# Fitting a minibinder to a bacteriocin immunity protein

The binder covers a patch of helices and loops on a bacteriocin immunity protein from Pseudomonadota, where neighbouring tyrosine and tryptophan rings share the surface with a histidine and several charged side chains. All structures and binding changes here are computed predictions, not laboratory measurements.

Target: MTRDELVALVARICNGEDTEDHALLRQAQDATPNGEISDLIYWSKRPMTPEEIVDEALKRGEEWRRIQL

Starting binder, 94 residues: SKEELKILKLMRKAMKNMEKSAQKISNELKKEHGIELSKDEIMKMLMEGVLSGEISEVSRELSKGSEVIKELIMNFTTDFKKFHKLMNQLEALN

A model of the two together, with the target as the first chain:
């Protein structure tokens, strides 16, 4: 999944297009391992655009993998 | 207003989904472990866990190693976070 595709997916979630079982959210989580993307979407302390959410989720996943050394 | 009514409708839907998930957790705990916890008790435990930042520990204790219950808890907490975000949006309009 490209970054632009992931941004579009997150935008759909933010617009309320997800299923009752959160199928779109699970796709976003699978694409951003350890990115905490559910909290960035639904539990953030400030408003975030879909682009900001994706970039932060990717950053957190990258940081997590570095710590595991 | 029209925007307020839309937010309230989404909040009611999220609450309904939370209640469904909590009821399923209650049923699974009784079926698999013989544990008697009501829907309302489970909702209180999970909401307090999210608000206090202790949801990982609450989920571990409540799920009893069951992946079915863990998934139901994840669905509940996602819907509660969504409900809470919608509530904050509603307050910002007023």
């Amino acid at each position: 999944m490209t970054r632009d595709e992931l941004v579009a997916l997150v935008a759909r979630i933010c617009n309320g297009e997800d299923t009752e079982d959160h199928a779109l959210l699970r796709q976003a989580q699978d694409a951003t391992p350890n990115g905490e993307i559910s909290d960035l979407i639904y539990w953030s302390k400030r408003p975030m655009t879909p682009e900001e959410i994706v970039d932060e989720a990717l950053k957190r996943g990258e940081e997590w993998r570095r710590i595991q050394l | 207003s029209k925007e307020e009514l839309k937010i309230l409708k989404l909040m009611r839907k999220a609450m309904k989904n939370m209640e469904k998930s909590a009821q399923k957790i209650s049923n699974e705990l009784k079926k698999e472990h013989g544990i008697e916890l009501s829907k309302d008790e489970i909702m209180k435990m999970l909401m307090e866990g999210v608000l206090s930042g202790e949801i990982s520990e609450v989920s571990r204790e409540l799920s009893k190693g069951s992946e079915v219950i863990k998934e139901l808890i994840m669905n509940f907490t996602t819907d509660f976070k969504k409900f809470h975000k919608l509530m904050n949006q509603l307050e910002a309009l007023n």

The binder's helix 4 supplies most of the starting interface, meeting target H22, R26, D39, Y42 and W43. Every substitution is in the binder. Each variant is made from, and compared with, the best design so far, called the baseline.

## 1. E71K+N75D+K81R

Does E71K+N75D+K81R give the target a stronger partner? No, a far weaker one is predicted. In the baseline, binder E71 and N75 hold target R26 by a salt bridge and a hydrogen bond, while binder K81 pairs with target D39. The variant has no reliable placement. Lysine may repel target R26, though its effect is not isolated.

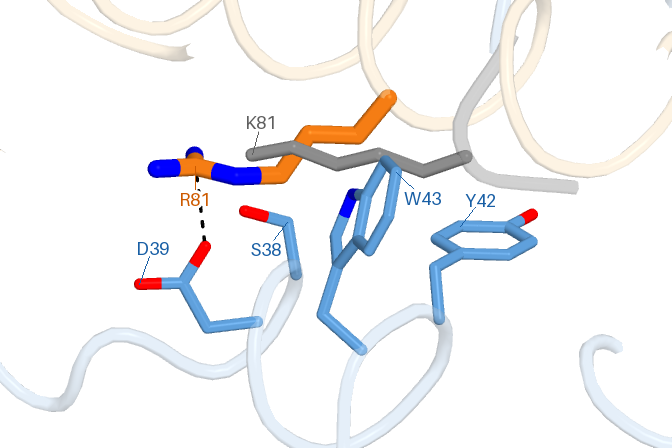
K81R beside target D39, Y42 and W43, with the old side chain gray, the new one orange and target residues blue. Only one of the repeated predictions is pictured each time, with dashes for its possible hydrogen bonds; the description keeps to bonds found in a majority of the models.

## 2. V50F+D79Y+H84M

Is V50F+D79Y+H84M affinity-enhancing, affinity-reducing or neutral? Strongly affinity-reducing, as modelled. Binder V50 and H84 originally rest against target W43, and binder D79 hydrogen-bonds to target H22. No convincing complex emerges, perhaps because the new rings crowd these contacts.

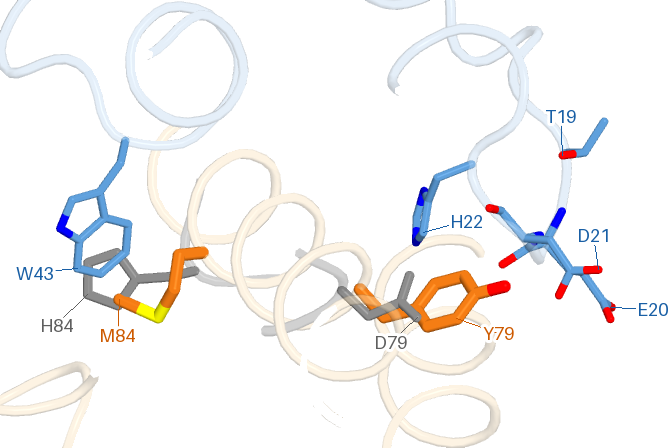
D79Y+H84M, laid onto the baseline's pose, near target H22 and W43.

## 3. K13Y+K20R+T78I+K82I

Does binding rise after K13Y+K20R+T78I+K82I? No, predicted binding falls steeply, and the docking becomes uncertain. Binder K13 and K20 have little target contact in the baseline, whereas T78 and K82 both lean on target Y42. Isoleucines may fit poorly around that ring.

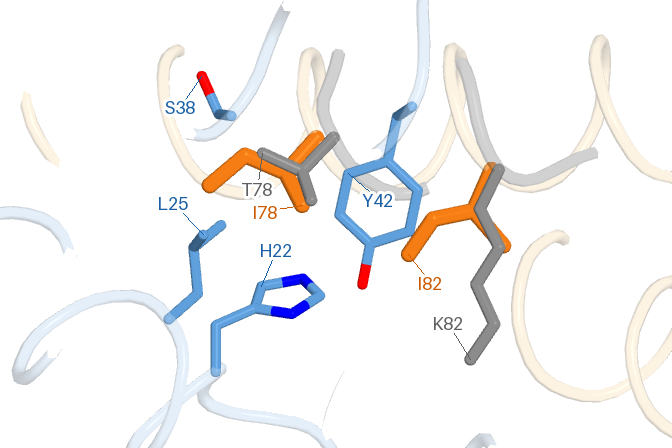
T78I+K82I with target H22, L25 and Y42.

## 4. N17H+K82I+H84Y

Is N17H+K82I+H84Y a stronger binder than the baseline? No, it is computed to be much weaker. The original side chains touch target E20, Y42 and W43, respectively. Without a dependable structure for the variant, the loss cannot be traced to any one contact.

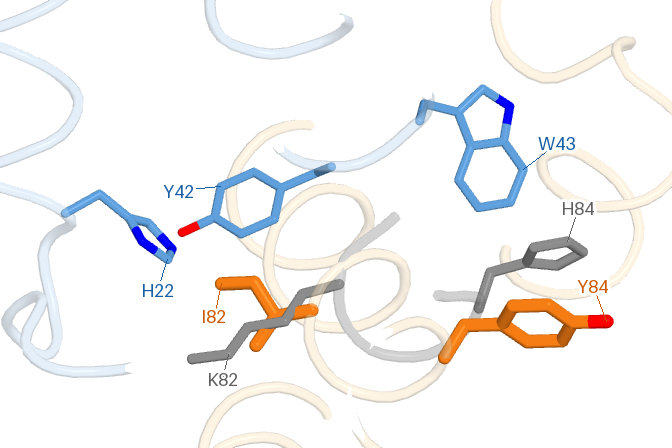
K82I+H84Y with target H22, Y42 and W43.

## 5. V50L+L51W+E71Y

Does V50L+L51W+E71Y push affinity up or down? Far down, the prediction says, with no settled binding arrangement. Binder V50 sits against target W43 and L51 grazes it, so larger residues may overfill that space. E71Y also removes the charge that pairs with target R26.

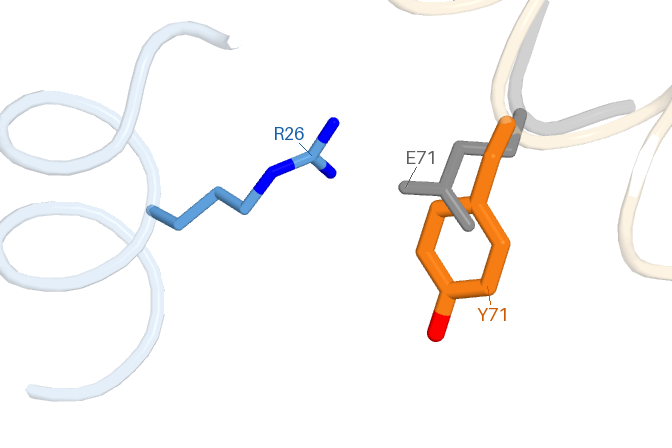
E71Y beside target R26.

## 6. V50A+M74E+K82Y

Does V50A+M74E+K82Y qualify as an improvement? It doesn't; predicted binding goes down, and the starting design remains the baseline. There, binder V50 and K82 meet target W43 and Y42, while binder M74 just reaches target R26. Alanine may cover the tryptophan less well, but the variant's placement is too uncertain to tell.

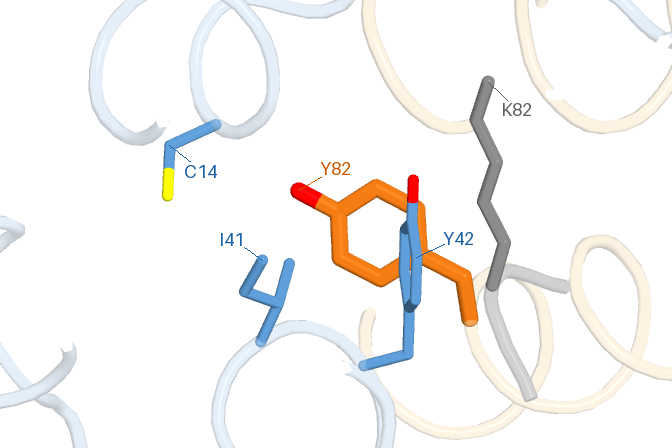
K82Y near target C14, I41 and Y42.

## 7. M74F+K85H

Does the target gain a stronger partner with M74F+K85H? Yes, a stronger one is predicted, and it becomes the baseline. Where methionine only brushes target R26, binder F74 lies against target L25, R26 and Q29. Binder H85 keeps contact with target Y42 but loses lysine's hydrogen bond to the target I41 backbone. The phenyl ring's broader packing plausibly drives the gain, although neither substitution is tested alone.

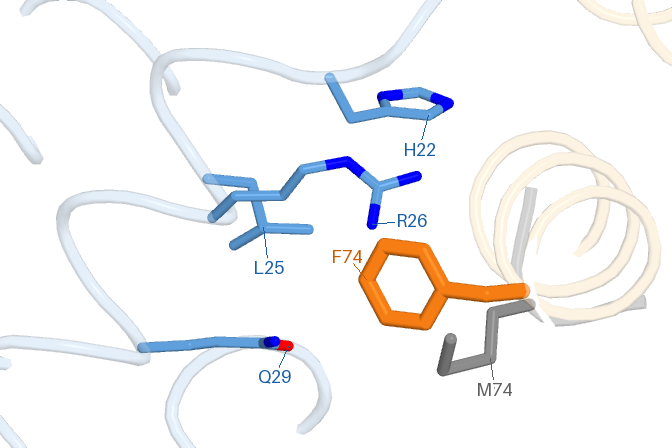
M74F with target L25, R26 and Q29.

## 8. L51I+F74Y+K81R

Does L51I+F74Y+K81R enhance affinity, reduce it or leave it alone? It greatly reduces modelled affinity, leaving no trustworthy pose. F74Y adds a hydroxyl that may be hard to accommodate against target L25, R26 and Q29. The other substitutions reshape side chains touching target W43, including the salt-bridge partner of target D39.

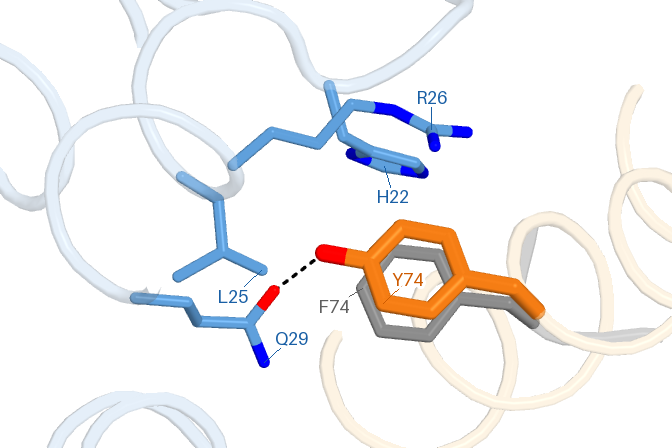
F74Y with target L25, R26 and Q29.

## 9. E71Y+T78Y+H84L

After E71Y+T78Y+H84L, does binding rise? No, it is predicted to fall sharply, and the new contacts are unresolved. Binder T78 nestles among target H22, L25 and Y42, where tyrosine is probably too large. The side chains serving target R26 and W43 change too, and may share responsibility.

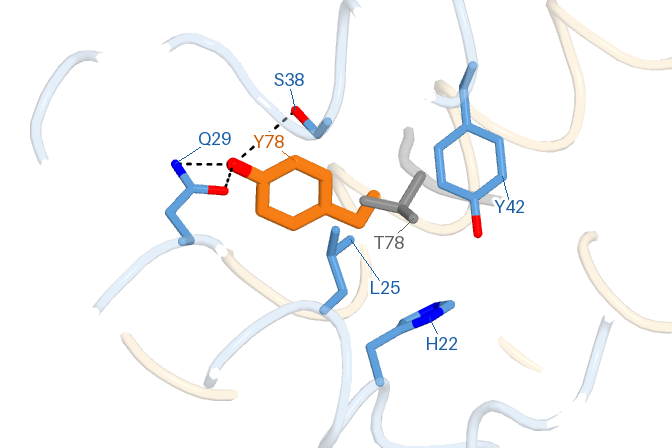
T78Y among target H22, L25 and Y42.

## 10. L10R+S56D+T78V

Does L10R+S56D+T78V bind more strongly than the baseline? Yes, by prediction, and all three substitutions are carried forward. Binder V78 keeps threonine's contacts with target H22, L25 and Y42. Swapping a hydroxyl for a methyl may suit this largely nonpolar spot while adding little bulk. Binder R10 newly skims target C14, N15 and G16 and could also contribute, while position 56 stays off the interface.

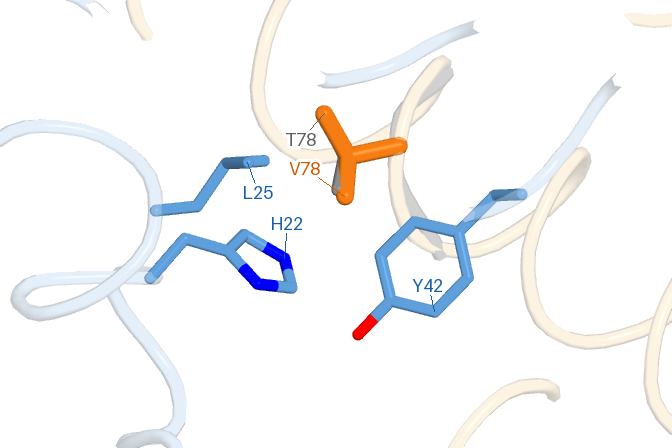
T78V among target H22, L25 and Y42.

## 11. K13N+D79T+K81V

Which way does K13N+D79T+K81V move affinity? Far down, as computed, with no clear docking. Valine cannot reproduce binder K81's salt bridge to target D39, and threonine may miss binder D79's hydrogen bond to target H22. Binder K13 only grazes target E20 in the baseline, making it a less likely cause.

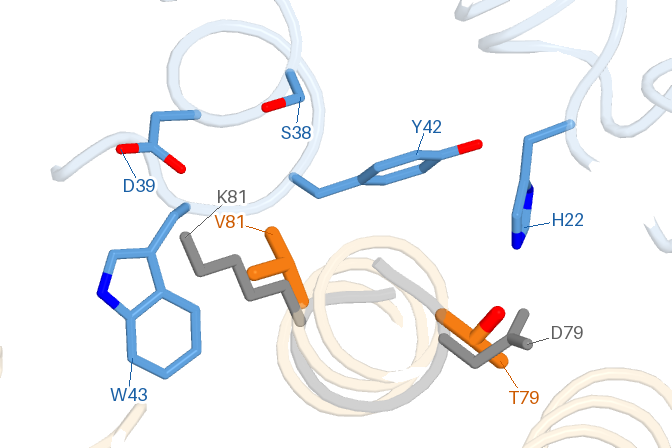
D79T+K81V, laid onto the baseline's pose, near target H22, D39 and W43.

## 12. K81D+K82I

If only improved binding counts, does K81D+K82I qualify? It doesn't; expected binding drops heavily, and the binder cannot be placed reliably. K81D puts a negative charge where lysine pairs with target D39, so repulsion is a reasonable inference. K82I also alters a side chain resting on target Y42.

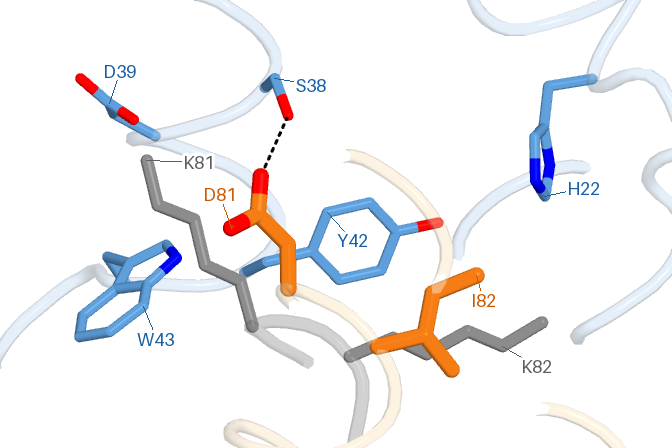
K81D+K82I with target D39, Y42 and W43.

## 13. N75Y+K81I+H84M

Does N75Y+K81I+H84M offer the target a stronger partner? No, a much weaker one is predicted, with no credible bound arrangement. Binder N75 normally links target H22 and R26, while binder K81 and H84 touch target W43. Tyrosine may crowd the first site, and isoleucine cannot form the salt bridge to target D39.

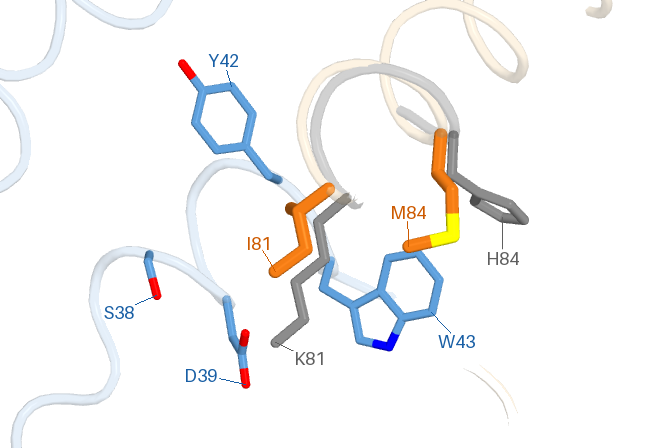
K81I+H84M, laid onto the baseline's pose, near target D39, Y42 and W43.

## 14. E3K+K9S+E71S

Is E3K+K9S+E71S enhancing, reducing or neutral for affinity? Enhancing, as modelled, so it becomes the baseline. Binder position 71 trades its salt bridge with target R26 for hydrogen bonds from both serine's side chain and its backbone. Binder N75 gains a hydrogen bond to target D21, while positions 3 and 9 remain without steady contact. The shorter serine may let helix 4 settle more snugly, though it is not tested alone.

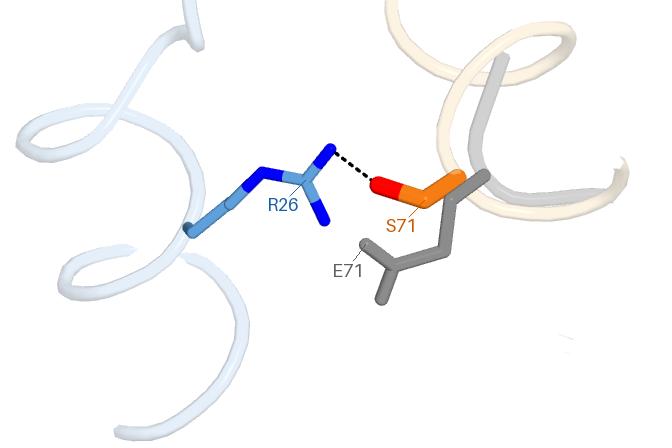
E71S beside target R26.

## 15. D40E+D79E+H85F

Does binding climb with D40E+D79E+H85F? No, computed binding falls a long way. Binder E79 keeps the hydrogen bond to target H22 and adds packing, binder F85 still meets target Y42, and binder position 40 stays off the interface. These contacts do not explain the loss.

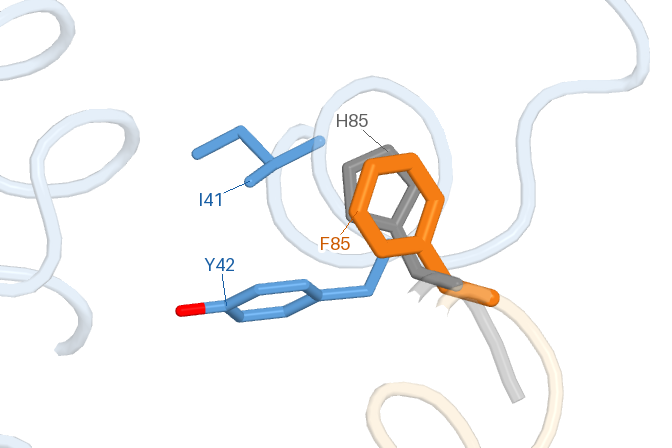
H85F beside target I41 and Y42.

## 16. K2M+I25L+K31E+M47K

Is K2M+I25L+K31E+M47K a stronger binder than the baseline? Yes, it is predicted to be stronger, and it is kept. None of these positions steadily touches the target before or after, and binder S71 loses its backbone hydrogen bond to target R26. The contacts leave the gain unexplained, though an effect on the binder's own fold is possible.

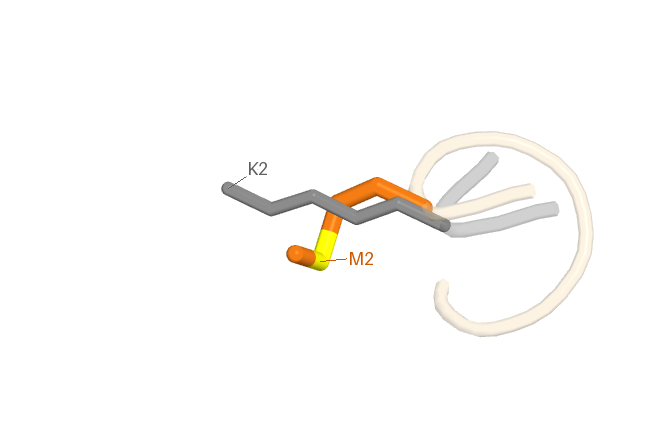
K2M, with no target residue close enough to draw.

## What does this target want from a binder?

Variant 16 is the best design overall, with far stronger predicted binding than the start. It combines the substitutions of variants 7, 10, 14 and 16.

Final binder: SMKELKILSRMRKAMKNMEKSAQKLSNELKEEHGIELSKDEIMKMLKEGVLSGEIDEVSRELSKGSEVIKSLIFNFTVDFKKFHHLMNQLEALN

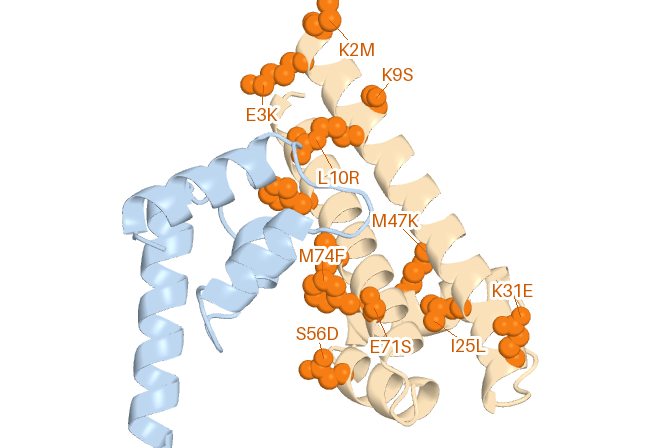
The final complex, with the target pale blue, the binder pale orange and side chains that differ from the start as orange spheres.

The predictions favor an interface carried by binder helix 4. Small polar S71 and N75 hydrogen-bond to target R26, with the asparagine also reaching target D21, and binder D79 bonds to target H22. Nonpolar packing comes from aromatic F74 against target R26 and Q29, and compact V78 among target H22, L25 and Y42.

Binder K81 supplies a positive charge for target D39, and every variant replacing it, even with arginine, fares far worse. Binder K82 and H85 cover target Y42, while binder V50, L51 and H84 surround target W43. On helix 1, binder K13 and K20 form salt bridges with target E20 in the final model.

The predictions argue against lysine or tyrosine at binder position 71, residues larger than valine at 78, and replacing V50, N75, D79, K81, K82 or H84. Because every variant combines substitutions, these preferences for individual positions remain inferences.